User: The target is a DUF2795 domain-containing protein from Streptosporangiales, possibly just one domain of it, and the binder is an antibody Fv.

Target sequence: MAQASFIEVQKFLSGVDYPASKEQLVQHAKSKGADKQAMEALEALPDQEYDGPNKVSQAVAKSS

Starting Fv: VH: QVQLVQSGAEVKKPGSSVKVSCKASGGIDDDVNYSWVRQAPGQGLEYLGWIQPLYGEAKYNEKFKGRVTITADKSTSTAYMELSSLRSEDTAVYYCARGGDSPTGGGQFHYWGQGTMVTVSS VL: DVVMTQSPLSLPVTLGQPASISCRSSQSYVDSDGNTYLYWFQQRPGQSPRRLIYKVSNLDSGVPDRFSGSGSGTDFTLKISRVEAEDVGVYYCMQKIQGLRTFGQGTKLEIK

Where is the site?

Expert: It covers target loop residues Leu13 to Pro19, Ser21, Glu49, Asp51 and Gly52, plus helical Gln10, Glu23, Gln24, Gln27 and Pro53 to Lys55. Numbering is sequential along each chain, not by an antibody scheme. All structures and binding effects here are computed predictions, not laboratory measurements.

User: What does heavy-chain D31Y do?

Expert: Predicted affinity falls sharply. In CDR-H1, Asp31 rests against target Gly52 and Asn54, hydrogen-bonds to the Asn54 backbone and forms a salt bridge with target Lys55. Tyrosine cannot be placed reliably, and a bulky, neutral ring probably suits this spot poorly.

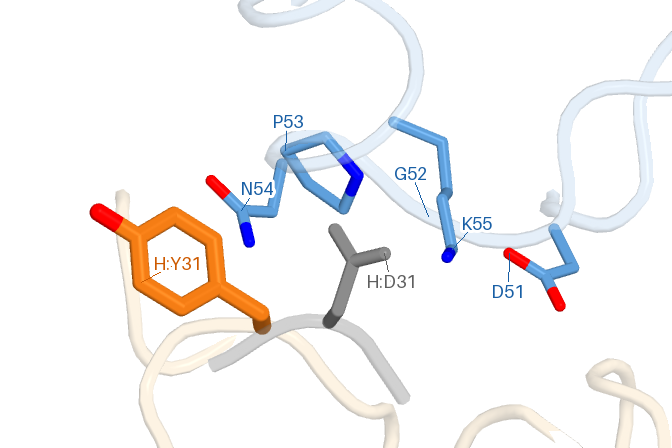
Heavy-chain D31Y by target Asp51 to Lys55, with the old side chain gray, the new one orange and target residues blue. Only one of the repeated predictions is pictured each time, with dashes for its possible hydrogen bonds; the text follows the consensus of the predictions, so the two can differ.

User: And heavy-chain D101E?

Expert: It ranks about the same and is not kept. In CDR-H3, Asp101 only grazes target Asp51 and Lys55, and glutamate grazes just Asp51, so little seems at stake.

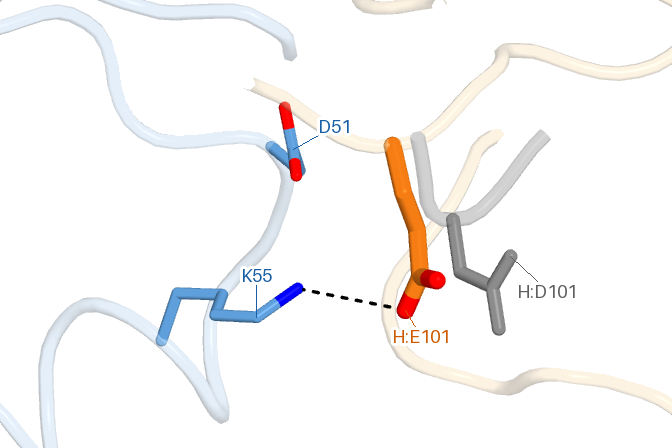
Heavy-chain D101E with target Asp51 and Lys55.

User: What about heavy-chain D31G?

Expert: This mutant ranks lower. Its modelled position is uncertain, but glycine has no side chain to replace aspartate's salt bridge with target Lys55, which may explain the drop.

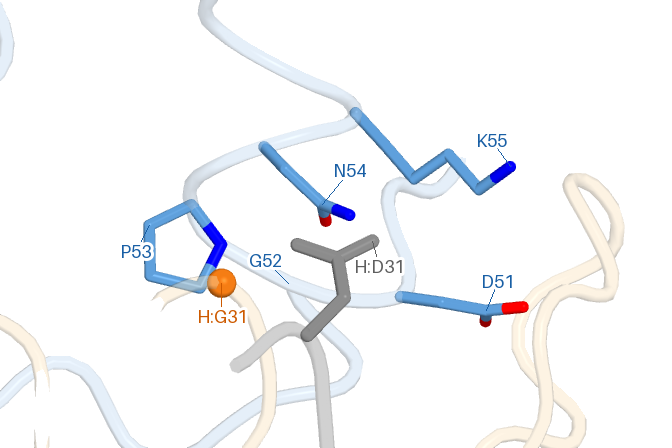
Heavy-chain D31G beside target Asp51 to Lys55.

User: How does light-chain D31Y fare?

Expert: It outperforms the start in silico and becomes the working design. In CDR-L1, a hydrogen bond from aspartate to target Gln24 gives way to tyrosine lying against that residue. Light-chain Asp33 now bonds to Gln24 and touches target Glu23. The added packing may outweigh having those two negative charges close together.

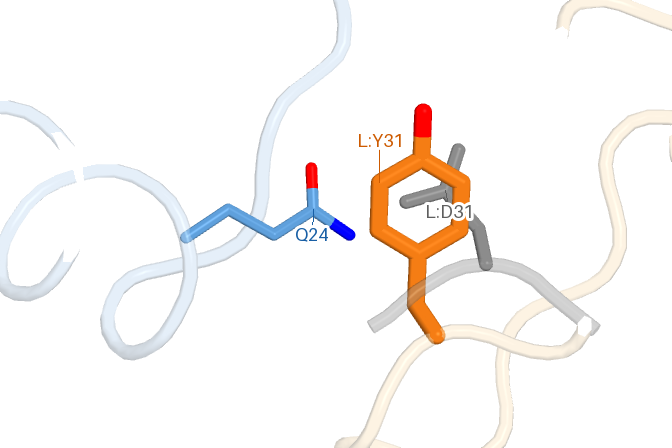
Light-chain D31Y with target Gln24.

User: Does heavy-chain S102T change anything?

Expert: Predicted affinity holds about level, and serine stays. This CDR-H3 residue hydrogen-bonds to target Asp51, whereas threonine only brushes target Asp51 and Lys55, suggesting that the bond is worth little.

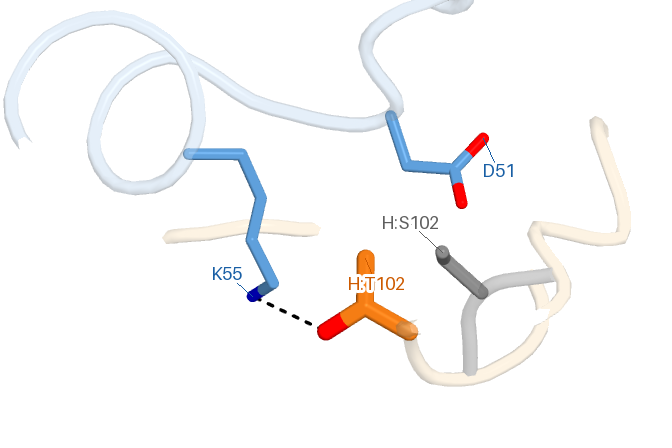
Heavy-chain S102T near target Asp51 and Lys55.

User: What happens with light-chain K96M?

Expert: It is expected to hurt badly. Lys96, in CDR-L3, lies against target Asp17 and hydrogen-bonds to the backbone of Asp17 and Pro19. Methionine gets no dependable placement. It has a similar length but no charge or donor group, so the loss of lysine's polar tip is the likely cause.

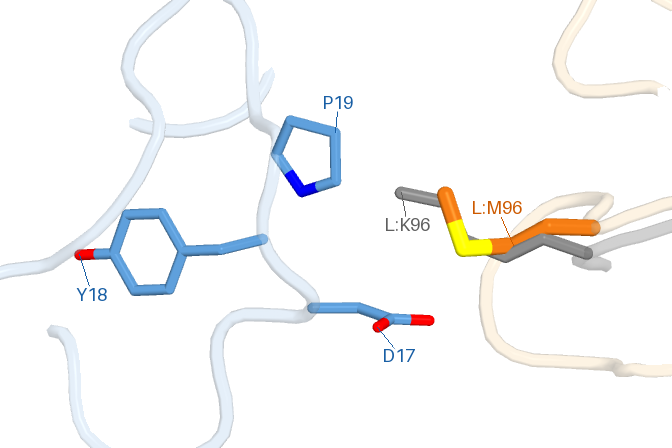
Light-chain K96M with target Asp17, Tyr18 and Pro19.

User: And heavy-chain S102K?

Expert: The ranking hardly moves, so the working design stands. Serine's hydrogen bond to target Asp51 becomes a glancing contact, and lysine forms no salt bridge despite its complementary charge.

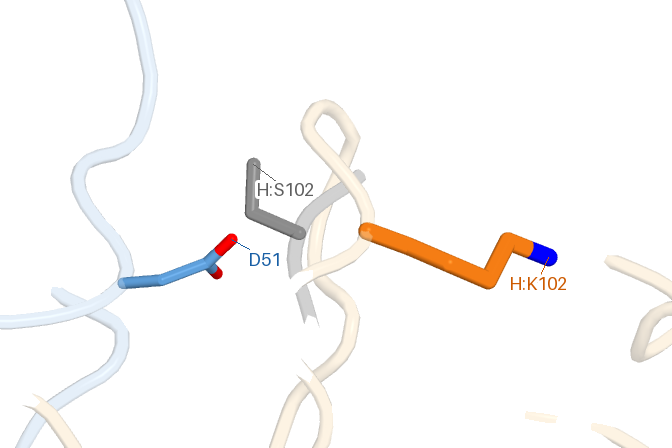
Heavy-chain S102K beside target Asp51.

User: How about heavy-chain D31S?

Expert: It ranks far worse. In the working design, Asp31 nestles against target Gly52 to Asn54, bonds to the backbone of target Asn54 and Lys55, and pairs with that lysine's charge. Serine has no trustworthy predicted position. With tyrosine and glycine also ranking lower, the carboxylate itself seems to matter, as aspartate is well suited to exposed backbone NH groups where a helix begins.

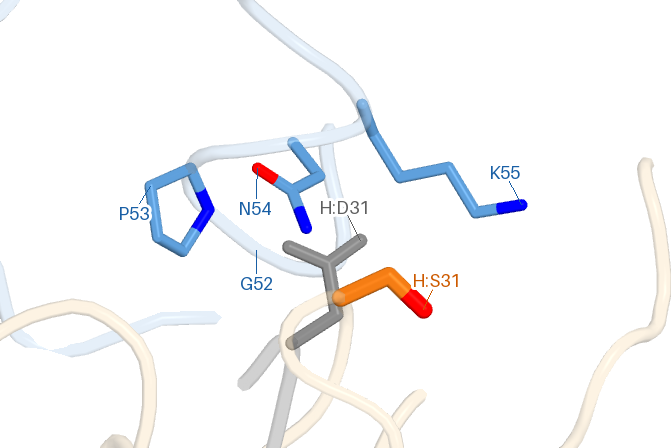
Heavy-chain D31S with target Gly52 to Lys55.

User: What does heavy-chain E57D do?

Expert: It performs about equally in silico and is not adopted. Glu57, in CDR-H2, skims target Ser14 and Gly15, while aspartate hydrogen-bonds to the Gly15 backbone. Either acid appears acceptable.

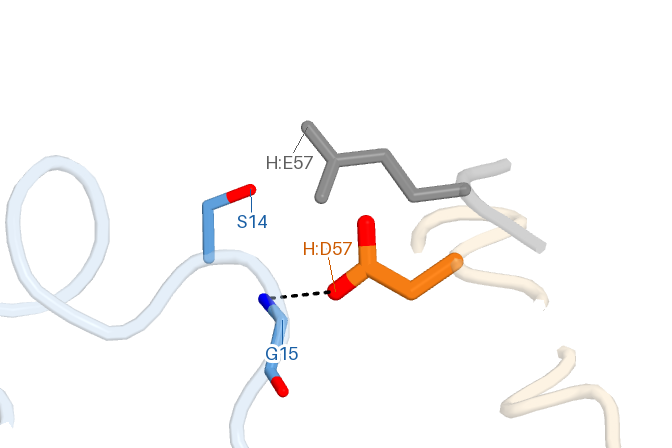
Heavy-chain E57D near target Ser14 and Gly15.

User: And light-chain K96R?

Expert: Predicted affinity rises, and the mutation joins the working design. Arginine keeps lysine's packing against target Asp17 and its bonds to the Asp17 and Pro19 backbone, and adds a salt bridge with Asp17. Its broad, charged end can probably serve backbone and side chain at once.

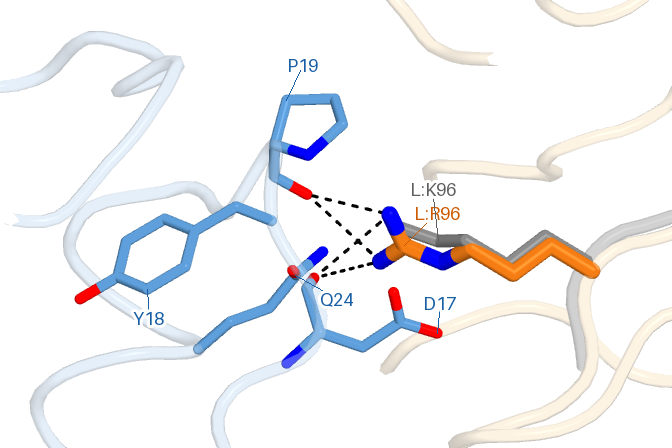
Light-chain K96R with target Asp17, Tyr18, Pro19 and Gln24.

User: How does heavy-chain L54F compare?

Expert: It ranks about level, so leucine remains. This CDR-H2 residue sits against target Pro53. Phenylalanine also reaches target Gln10, but the extra contact brings no evident benefit.

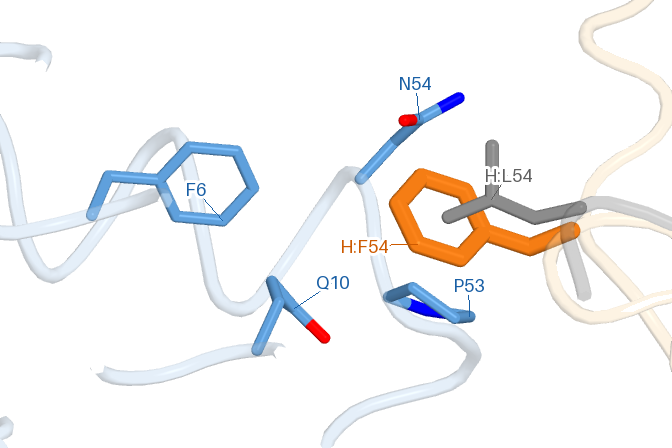
Heavy-chain L54F among target Phe6, Gln10, Pro53 and Asn54.

User: What about heavy-chain S102T on this working design?

Expert: Again it is expected to be neutral and is left out. Here both serine and threonine bond to target Asp51 through their own backbone, so the side chain probably matters little.

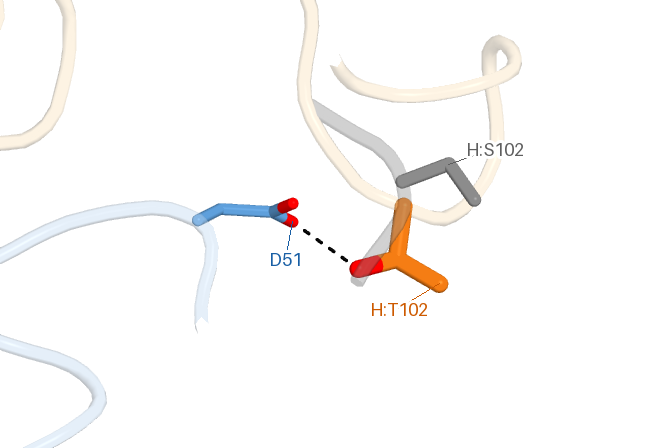
Heavy-chain S102T with target Asp51.

User: And heavy-chain Q108N?

Expert: Predicted affinity is essentially unchanged, and glutamine stays. In CDR-H3, Gln108 hydrogen-bonds to target Asp17 and the Tyr18 backbone and leans on Pro19. The shorter asparagine scarcely reaches Tyr18 and Pro19. The contacts do not explain why that loss is tolerated.

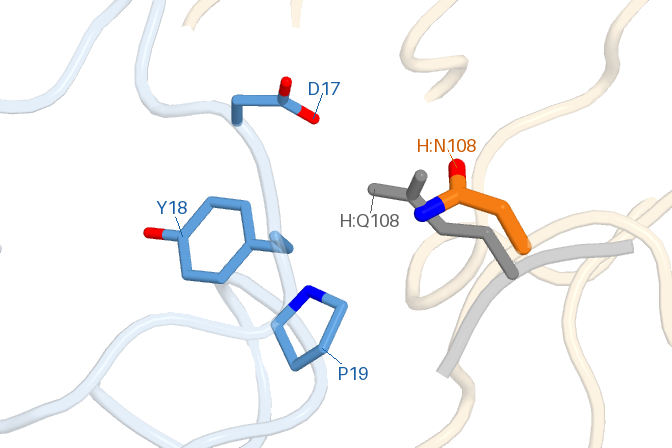
Heavy-chain Q108N beside target Asp17, Tyr18 and Pro19.

User: What comes of heavy-chain Y55R?

Expert: The mutant ranks higher and becomes the working design. In CDR-H2, tyrosine bonds to the side chain and backbone of target Gln10 and lies against Leu13, Ser14 and Pro53. Arginine keeps these except for the backbone bond and Leu13.

Elsewhere, heavy-chain Asn33, Trp50 and Glu57 gain packing against target Tyr18, Val16 and Ser14, respectively. Heavy-chain Gln108 loses its bonds to target Asp17 and Tyr18, and light-chain Ser32 its bond to target Glu23. The benefit may come from this wider resettling, since arginine adds no contact of its own.

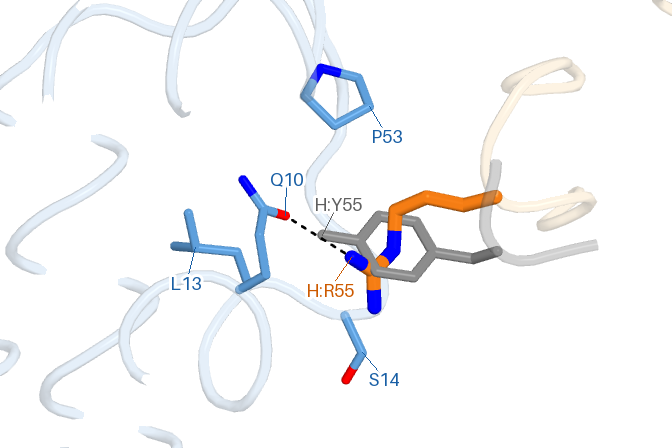
Heavy-chain Y55R with target Gln10, Leu13, Ser14 and Pro53.

User: How does heavy-chain E57T fare?

Expert: It underperforms by a wide margin in silico. Glutamate now rests on target Ser14 and bonds to the Gly15 backbone, while threonine holds no consistent contact. Heavy-chain Trp50 and Arg55 also lose their packing with target Val16 and Ser14, though light-chain Asp33 gains a bond to target Gln24. Since aspartate is tolerated in an earlier background, the missing carboxylate or threonine's branching may matter more than length.

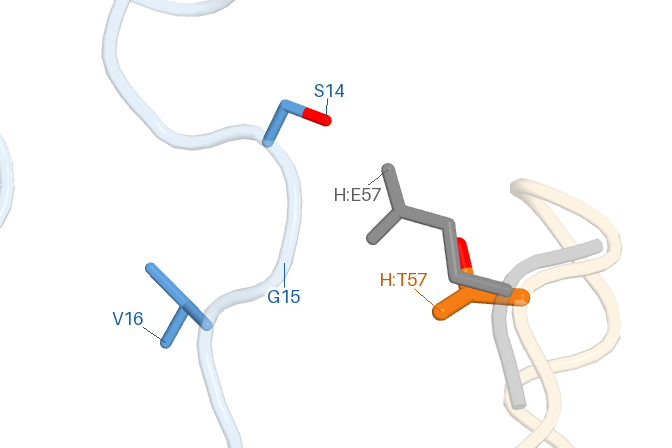
Heavy-chain E57T near target Ser14, Gly15 and Val16.

User: And heavy-chain R55H?

Expert: Predicted affinity falls, so arginine stays. Histidine retains the bond to target Gln10 and the contact with Ser14, but leaves Pro53, which both tyrosine and arginine reach. Heavy-chain Asn33 and Trp50 lose packing against target Tyr18 and Val16. Light-chain Ser32, Asp33 and Arg96 gain contacts with target Glu23, Gln24 and Asp17, respectively, apparently without making up the difference.

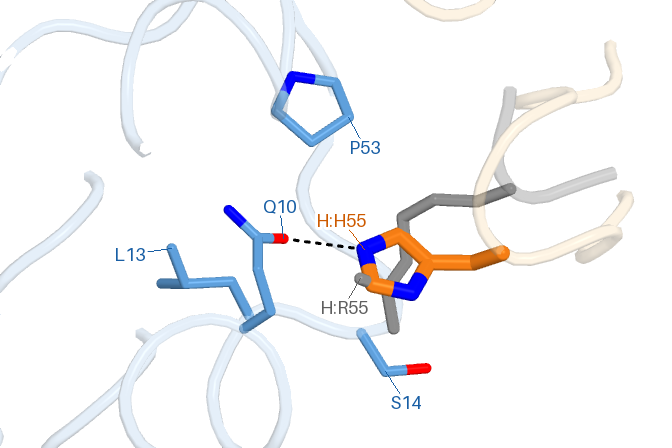
Heavy-chain R55H with target Gln10, Leu13, Ser14 and Pro53.

User: Which design ranks best overall?

Expert: The one carrying light-chain D31Y + light-chain K96R + heavy-chain Y55R. It ranks far better than the start, and its interface is predicted with moderate confidence.

Its sequence: VH: QVQLVQSGAEVKKPGSSVKVSCKASGGIDDDVNYSWVRQAPGQGLEYLGWIQPLRGEAKYNEKFKGRVTITADKSTSTAYMELSSLRSEDTAVYYCARGGDSPTGGGQFHYWGQGTMVTVSS VL: DVVMTQSPLSLPVTLGQPASISCRSSQSYVYSDGNTYLYWFQQRPGQSPRRLIYKVSNLDSGVPDRFSGSGSGTDFTLKISRVEAEDVGVYYCMQRIQGLRTFGQGTKLEIK

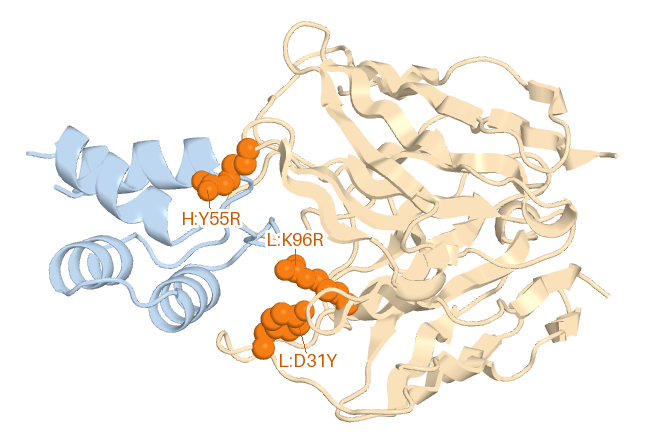
The final complex, with the target pale blue, the binder pale orange and side chains that differ from the start as orange spheres.

User: What does this target want from a binder?

Expert: The predictions favor charged side chains that also bond to the target's backbone: aspartate at heavy-chain 31 for target Gly52 to Lys55, and arginine at light-chain 96 for target Asp17 and Pro19. Light-chain Arg101 also pairs with that Asp17, though its contribution is untested.

They also favor an acid at heavy-chain 57 beside target Gly15, arginine at heavy-chain 55 spanning target Gln10, Ser14 and Pro53, and tyrosine at light-chain 31 against target Gln24. Heavy-chain 54, 101, 102 and 108 tolerate the mutations tried, so an extra contact need not improve the ranking.

The changes to avoid, by these predictions, are neutral replacements at heavy-chain 31, heavy-chain 57 or light-chain 96, and histidine at heavy-chain 55.